Scientist: The target is an ester cyclase from Cyanophyceae: MDSNLSRDRLAGNKALIRRFYGDVWNQKKLELLPEILSPRFCWHEPYEADDITNLEAAIAFLKVLFTAFPDYTIEIEDLFGEGDRIAVRWLGSGTHLGELKGIPPTGRNISIPGTSIFCIEAGMISEYWTSLDSLLVMAEIGAFDAGR

The starting binder is an antibody Fv with these heavy and light chains: VH: EVQLQESGPSLVKPSQTLSLTCSVTGDSFSRPSWSWIRKFPGNKLEYMGYILSNGSTGYHPSLKSRISITRDTSKNQYYLQLNSVTTEDTATYYCASIVGAVWGAGTTVTVSS VL: DIVLTQSPATLSVTPGDSVSLSCRASQSIRRHLHWYQQKSHESPRLLIKYAKFLESGIPSRFSGSGSGTDFTLSINSVETEDFGMYFCQQLLDGIYTFGGGTKLEIK

Modelled complex:
Amino acid sequence: MDSNLSRDRLAGNKALIRRFYGDVWNQKKLELLPEILSPRFCWHEPYEADDITNLEAAIAFLKVLFTAFPDYTIEIEDLFGEGDRIAVRWLGSGTHLGELKGIPPTGRNISIPGTSIFCIEAGMISEYWTSLDSLLVMAEIGAFDAGR
Amino acid sequence: EVQLQESGPSLVKPSQTLSLTCSVTGDSFSRPSWSWIRKFPGNKLEYMGYILSNGSTGYHPSLKSRISITRDTSKNQYYLQLNSVTTEDTATYYCASIVGAVWGAGTTVTVSS
Amino acid sequence: DIVLTQSPATLSVTPGDSVSLSCRASQSIRRHLHWYQQKSHESPRLLIKYAKFLESGIPSRFSGSGSGTDFTLSINSVETEDFGMYFCQQLLDGIYTFGGGTKLEIK
Repeated sequence: MDSNLSRDRLAGNKALIRRFYGDVWNQKKLELLPEILSPRFCWHEPYEADDITNLEAAIAFLKVLFTAFPDYTIEIEDLFGEGDRIAVRWLGSGTHLGELKGIPPTGRNISIPGTSIFCIEAGMISEYWTSLDSLLVMAEIGAFDAGR
Repeated sequence: EVQLQESGPSLVKPSQTLSLTCSVTGDSFSRPSWSWIRKFPGNKLEYMGYILSNGSTGYHPSLKSRISITRDTSKNQYYLQLNSVTTEDTATYYCASIVGAVWGAGTTVTVSS
Repeated sequence: DIVLTQSPATLSVTPGDSVSLSCRASQSIRRHLHWYQQKSHESPRLLIKYAKFLESGIPSRFSGSGSGTDFTLSINSVETEDFGMYFCQQLLDGIYTFGGGTKLEIK
């Protein structure tokens, strides 16, 4: 059993995930997605009826999200892994400045905790799942307010 | 690339209405959200208010009775109107993105008799 | 109302010094704080989002820390182009108020 190669692979996988959040999400560098997402990746997003399985769809999803929250910023709260899997507990923050799922902009500032699990193959994300409280998102942007 | 430019009078008399225009280039018809911010003599910043892409506004409570932020999307222009000005409204006025990533060059307005 | 108090009001340093600027909130604003730089005759420039996240294009000698009520902007090895005003801004509640500013000037 070669523990040095396993540690090096795990460290590399962690660095990939930090780059994904830091560059793509926090700096909006969508042009980096082809370097990070495997050609046959599958992205399971809780607000989408279908999985995101190609770069055009991933870019479109992120553009909608970043239009709704132009300052969206993810802080990694916890990051650990085993084998080809990385788990992240994160906090997303942003200001609701564009339409999201039919809800017009509210100017409200949001803080949404979430978790994601990534599968990494050959130094690229091959699959990932996001879990977050959808009701909290809607409440934070005021979807349940009478004045809306 | 989005660019913002303020325009309007450099001198306004007390009790009059200050009217400023923010002209936006490099983005059109997405109905973006913008804000007005001012810097007083002595280097104090005040966030005056904003207009959202759907036309909704939010204003600083101390200005709420005399401020209005409006837009003309066909011209991609955003307007600040501040009624009943006093010498204490003398400042450099900026338009900016709501969360501060993009700012106009600013325009200095003096309120004096 | 959330009040942001920046200290010191003026900080005189020699290029190459490392400095820290303080911003204190009157109540917890979690991590909802931005830092701006404004040089003479320029518009403000966003440096740091949400207490610690460097804006694109900002040199790595700038860093931010803190949460809750106490926040710090640090400049490691001040360069001549860094002199000017520095402002914090809260984004948690109400209208997004600014602190009073710190002037960073050459000694």

Where does it sit?

Colleague: The light chain lies across target strands carrying Thr73, Glu75, Ser93 and Asn109, while the heavy chain meets loops around the target's Asp71, Leu97 and Pro105. Numbering is sequential along each chain, not by an antibody scheme. All structures and binding effects here are computed and may be mistaken. Each variant is compared with the template, the best design up to that point.

Scientist: Does threonine in place of heavy Val99 improve binding, or is it a liability?

Colleague: It's predicted to improve binding, and this variant becomes the template. In CDR-H3, valine packs against the target's Asp71 and Thr95, while threonine keeps only Asp71. Swapping a methyl for a hydroxyl may suit that polar neighbour, but no new hydrogen bond appears to explain the gain.

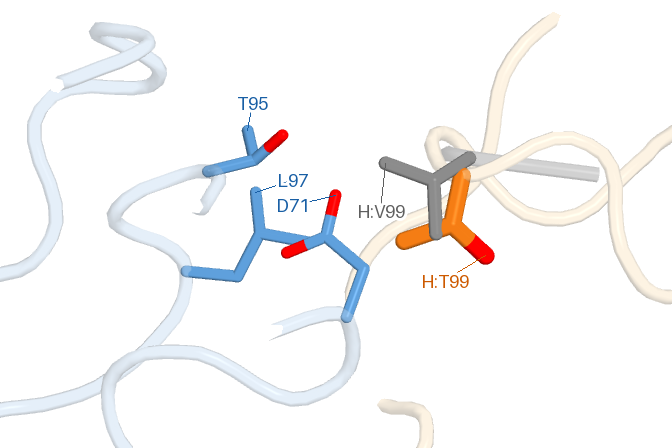
Threonine in place of heavy Val99 near the target's Asp71, Thr95 and Leu97, with the old side chain gray, the new one orange and target residues blue. The close-ups each come from a single predicted structure, whose polar contacts are dashed; the text goes by what most predictions agree on, which may be fewer bonds.

Scientist: How does phenylalanine in place of light His32 change affinity?

Colleague: It probably raises it, so the replacement joins the template. Histidine in CDR-L1 rests on the target's Asn109 and Ile110, and phenylalanine extends that contact to Ser111. Light Lys49 also gains a hydrogen bond to the target's Thr73. The less polar ring may sit more comfortably on the strand, though the extra packing needn't be the cause.

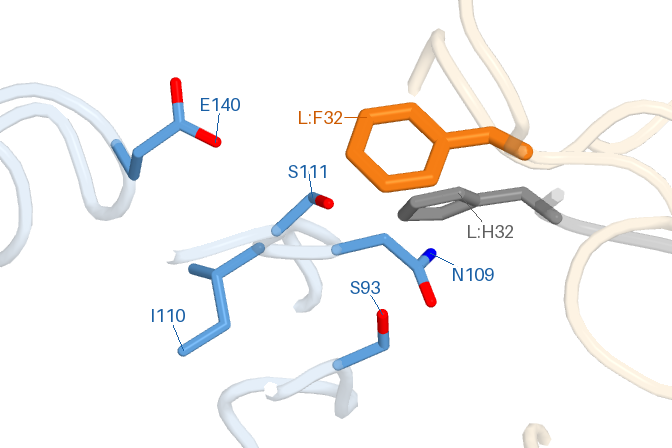
Phenylalanine in place of light His32, with the target's Asn109, Ile110 and Ser111.

Scientist: What's the expected outcome of aspartate in place of heavy Ser33, with serine in place of heavy Asn54?

Colleague: Likely comparable to the template, which stays. Serine and aspartate at 33 in CDR-H1 both just graze the target's Leu97, and either residue at 54 in CDR-H2 leans on its Pro105. Neither contact seems to depend much on which small polar group is there.

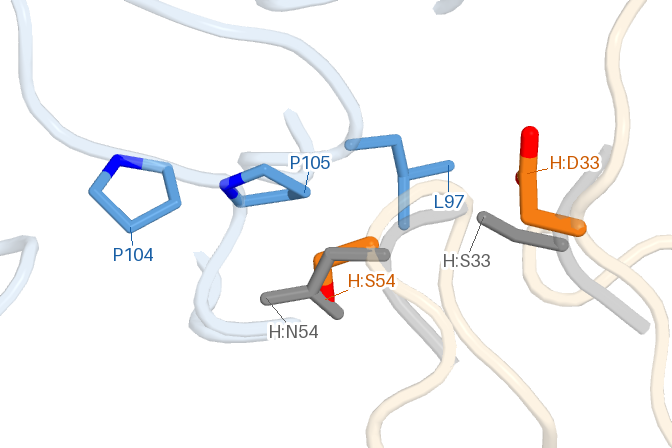
Aspartate in place of heavy Ser33 and serine in place of heavy Asn54, with the target's Leu97, Pro104 and Pro105.

Scientist: Which way does affinity shift with lysine in place of light Arg30 and phenylalanine in place of light Tyr96?

Colleague: Sharply downward in the prediction, with no reliable binding arrangement. In the template, Arg30 in CDR-L1 forms a salt bridge with the target's Glu140, and Tyr96 in CDR-L3 hydrogen-bonds to the backbone of its Gly107. Lysine keeps the charge but has less reach and fewer hydrogen-bonding options, while phenylalanine lacks the hydroxyl. Either or both could be responsible.

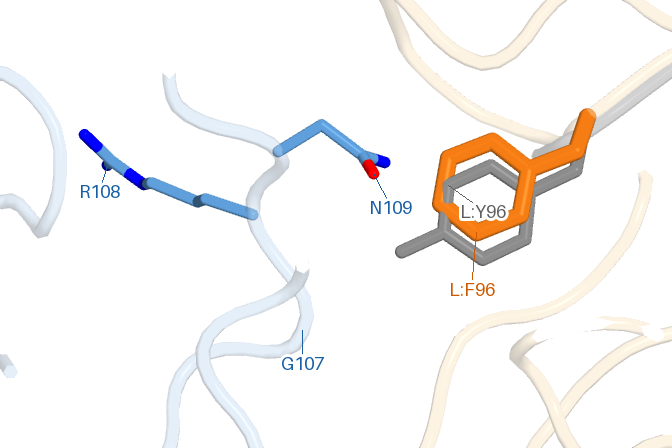
Phenylalanine in place of light Tyr96, with the target's Gly107, Arg108 and Asn109.

Scientist: Does the target get a stronger partner with glutamate in place of light Phe32 and glutamine in place of light Tyr50?

Colleague: No, a far weaker one is predicted, and its position on the target becomes uncertain. Tyr50 in CDR-L2 hydrogen-bonds to the target's Asp71, Thr95, Asn109 and the Gly94 backbone, and packs over Ser93, Gly94 and Asn109. The variant removes that ring and its neighbour at 32, and adds negative charge near the target's Glu140. Their effects can't be separated.

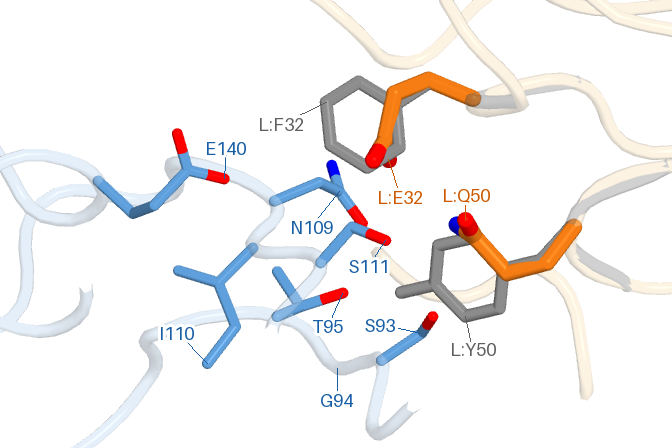
Glutamate in place of light Phe32 and glutamine in place of light Tyr50, laid onto the earlier pose, with the target's Ser93, Asn109, Ser111 and Glu140.

Scientist: Does phenylalanine in place of light Tyr50 weaken binding?

Colleague: No, modelled binding looks unaffected, and the template keeps tyrosine. The hydrogen bonds go, but phenylalanine still lies against the target's Asp71, Ser93 and Gly94. That suggests the ring matters more than the hydroxyl here, perhaps because a polar group must shed water to form its bonds.

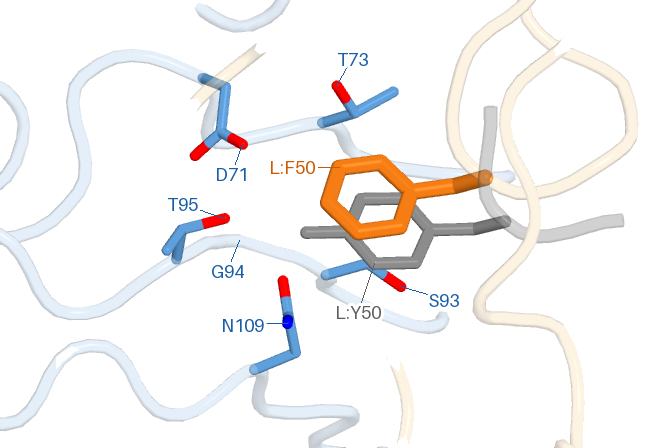
Phenylalanine in place of light Tyr50, with the target's Asp71, Ser93, Gly94, Thr95 and Asn109.

Scientist: Is valine in place of heavy Ser53 a help or a liability?

Colleague: Neither; it's predicted to be neutral and isn't kept. This CDR-H2 serine hydrogen-bonds to the backbone of the target's Leu97, whereas valine packs against its Pro105. One modest contact apparently offsets the other.

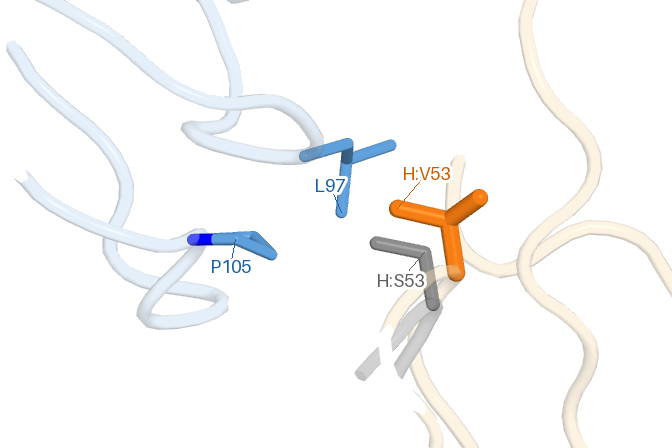
Valine in place of heavy Ser53, with the target's Leu97 and Pro105.

Scientist: What does leucine in place of light Arg30 do to affinity?

Colleague: It probably lowers it greatly, leaving no convincing model of the complex. Leucine can't make arginine's salt bridge to the target's Glu140. Because this replacement comes alone, it points to Arg30 as important. The earlier lysine may have hurt too, but its pairing leaves that open.

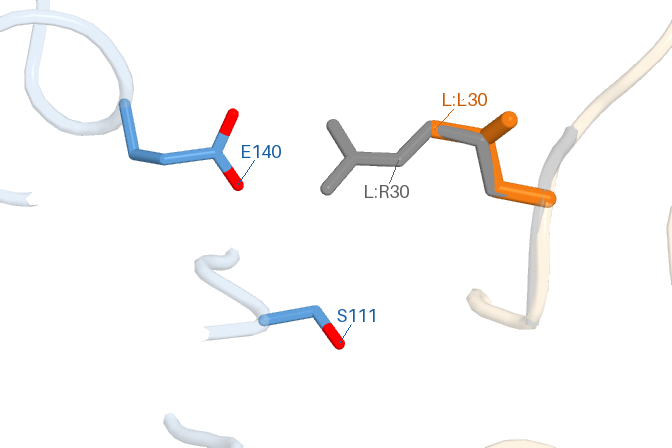
Leucine in place of light Arg30, laid onto the earlier pose, with the target's Ser111 and Glu140.

Scientist: What should we expect from tryptophan in place of heavy Leu52 and phenylalanine in place of light Arg31?

Colleague: Binding is likely much impaired, and the binder finds no dependable placement. Leu52 in CDR-H2 fits against the target's Pro105, Thr106 and Gly107, where tryptophan may be too bulky. Arg31 in CDR-L1 touches the target's Leu91 and forms salt bridges with its Glu75 and Glu77, so phenylalanine would bring a hydrophobic ring near those acids. Neither replacement can be singled out.

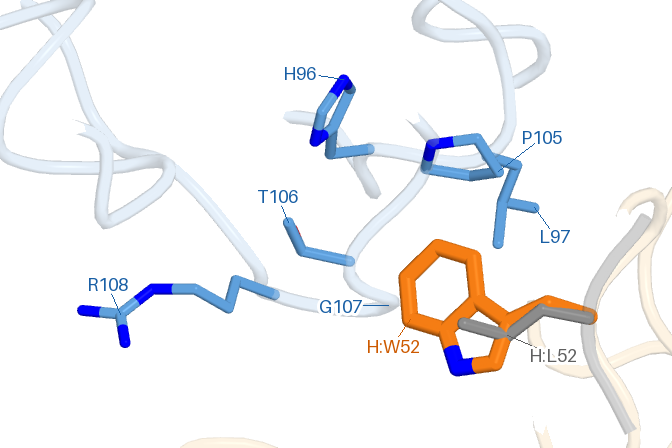
Tryptophan in place of heavy Leu52, laid onto the earlier pose, with the target's Leu97, Pro105, Thr106 and Gly107.

Scientist: In which direction does threonine in place of light Phe32 move affinity?

Colleague: Neither; affinity is likely unchanged, and phenylalanine stays. Threonine touches the target's Asn109 but misses Ile110 and Ser111. Light Tyr50 trades its bond to the target's Thr95 and packing on Asn109 for packing on Asp71 and Thr73. Light Lys49 loses its Thr73 bond and nears the target's like-charged Lys28. So a ring at 32 isn't essential, and packing area alone doesn't explain phenylalanine's advantage over histidine.

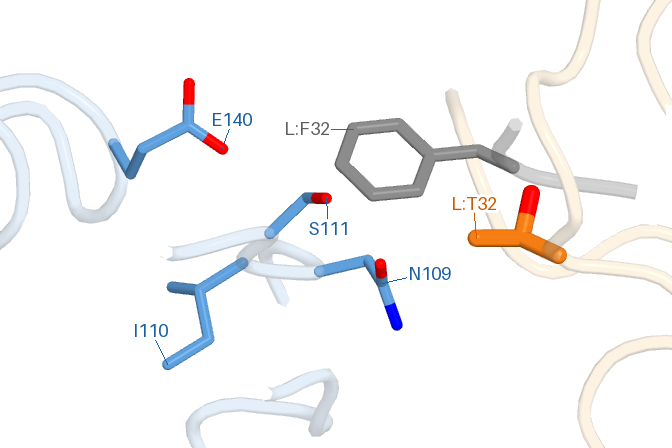
Threonine in place of light Phe32, with the target's Asn109, Ile110 and Ser111.

Scientist: Do asparagine in place of light Arg31 and histidine in place of light Phe53 make a stronger partner?

Colleague: Yes, a stronger one in the prediction, and both enter the template. Asparagine gives up arginine's salt bridges and its contact with the target's Leu91, but hydrogen-bonds to the target's Ser93 and Ser111. Histidine in CDR-L2 packs on the target's Asn26 and Thr73, as phenylalanine does. Light Arg30 gains a bond to the target's Ser111 backbone, while light Lys52 leaves its Glu75. Short hydrogen bonds may serve better than salt bridges here, though histidine's more polar ring could also contribute.

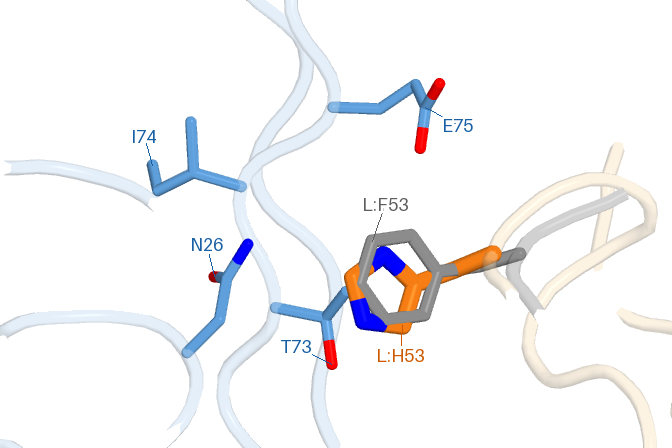
Histidine in place of light Phe53, with the target's Asn26, Thr73, Ile74 and Glu75.

Scientist: Does glycine in place of heavy Ser30 weaken binding?

Colleague: No, predicted binding is about the same, so the template stands. This CDR-H1 position only brushes the target, at Pro70 with serine and Thr67 with glycine. Heavy Arg31 loses contact with the target's Thr67, and heavy Leu52 with its Pro105, which suggests some slack at this edge.

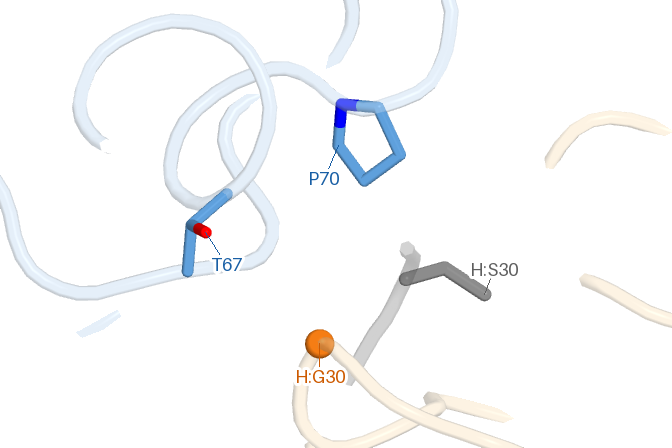
Glycine in place of heavy Ser30, with the target's Thr67 and Pro70.

Scientist: Does lysine in place of light Tyr50 help or hurt?

Colleague: It's predicted to be a serious liability. Lysine forms a salt bridge with the target's Asp71, touches Ser93 and bonds to Asn109, but loses tyrosine's contacts with Gly94 and Thr95. Light Asn31 also loses both its hydrogen bonds. Since phenylalanine is tolerated in the earlier template, the likely need is a flat ring over the strand, which a charge pair doesn't replace.

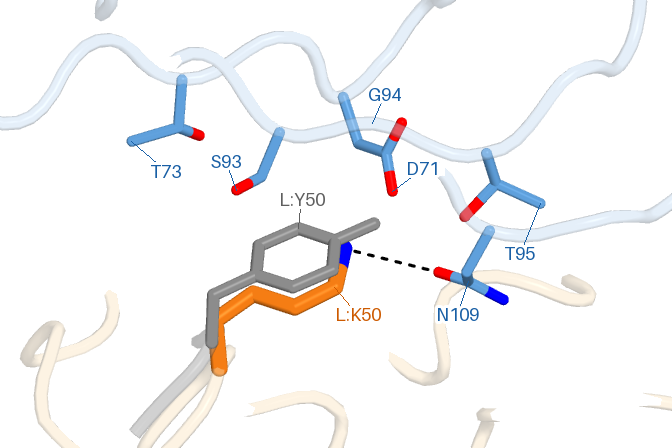
Lysine in place of light Tyr50, with the target's Asp71, Ser93, Gly94, Thr95 and Asn109.

Scientist: How do phenylalanine in place of heavy Tyr50 and proline in place of heavy Ser53 change affinity?

Colleague: They probably leave it unchanged, and neither is kept. In CDR-H2, heavy Tyr50 only skims the target's Thr106, and phenylalanine makes no lasting contact. Ser53 now just grazes the target's Leu97 and Pro105. Proline packs on Pro105 while heavy Leu52 loses it, so that contact seems simply to change hands.

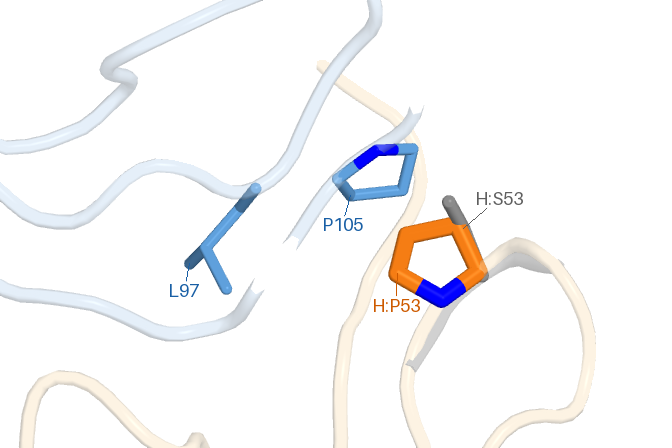
Proline in place of heavy Ser53, with the target's Leu97 and Pro105.

Scientist: What's the expected result of aspartate in place of light Leu91?

Colleague: Likely far poorer than the template, with no trustworthy docking. This CDR-L3 leucine hydrogen-bonds to the target's Asn109 through its backbone, which aspartate could also do, so the contact doesn't explain the loss. A poorly solvated charge or a disturbed loop might.

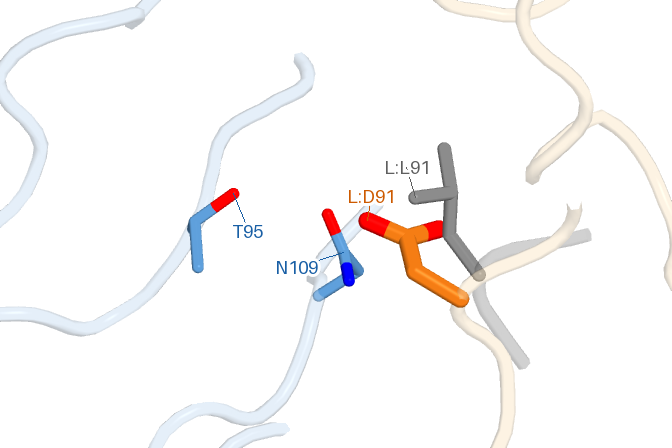
Aspartate in place of light Leu91, laid onto the earlier pose, with the target's Thr95 and Asn109.

Scientist: Which way does affinity go with leucine in place of light Phe32 and phenylalanine in place of light Tyr50?

Colleague: Downward, and steeply in the prediction. The binder shifts, neither new residue holds a steady contact along the target's Ser93 and Asn109 strands, and heavy Arg31 leaves the target's Thr67. On the earlier template, phenylalanine at 50 and threonine at 32 are each tolerated alone. Leucine may fit poorly, the two replacements may compound, or this template may depend more on the hydroxyl.

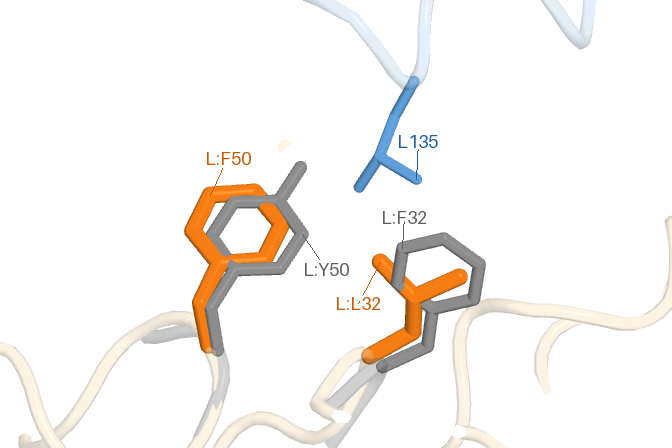
Leucine in place of light Phe32 and phenylalanine in place of light Tyr50, with the old binder laid onto the new pose and the target's Leu135 drawn.

Scientist: Which design is best overall?

Colleague: The template with heavy Thr99 and light Asn31, Phe32 and His53. It's predicted to bind far better than the start, with a confidently modelled interface. Its sequences are: VH: EVQLQESGPSLVKPSQTLSLTCSVTGDSFSRPSWSWIRKFPGNKLEYMGYILSNGSTGYHPSLKSRISITRDTSKNQYYLQLNSVTTEDTATYYCASITGAVWGAGTTVTVSS VL: DIVLTQSPATLSVTPGDSVSLSCRASQSIRNFLHWYQQKSHESPRLLIKYAKHLESGIPSRFSGSGSGTDFTLSINSVETEDFGMYFCQQLLDGIYTFGGGTKLEIK

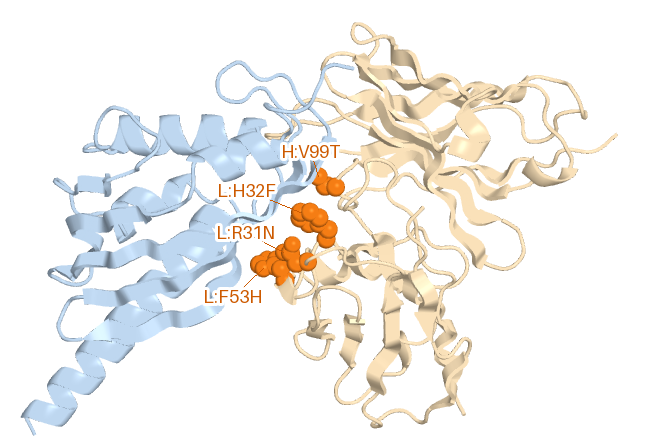
The final complex, with the target pale blue, the binder pale orange and side chains that differ from the start as orange spheres.

Scientist: So what does this target want from a binder?

Colleague: The predictions put most weight on the light chain. They favor an aromatic ring at light 50 over the target's Ser93 and Gly94, and arginine at light 30 facing its Glu140. Light 32 takes phenylalanine or threonine against the target's Asn109. Light Asn31, bonding to the target's two serines, is favored together with light His53. On the heavy chain, threonine is preferred at 99 beside the target's Asp71, while the replacements tried at 30, 33, 50, 53 and 54 make little difference.

The predictions argue against lysine at light 50, leucine at light 30, aspartate at light 91, and changing light 32 and 50 together. Light Tyr96 and heavy Leu52 are prudent to keep, although each is replaced only alongside another residue.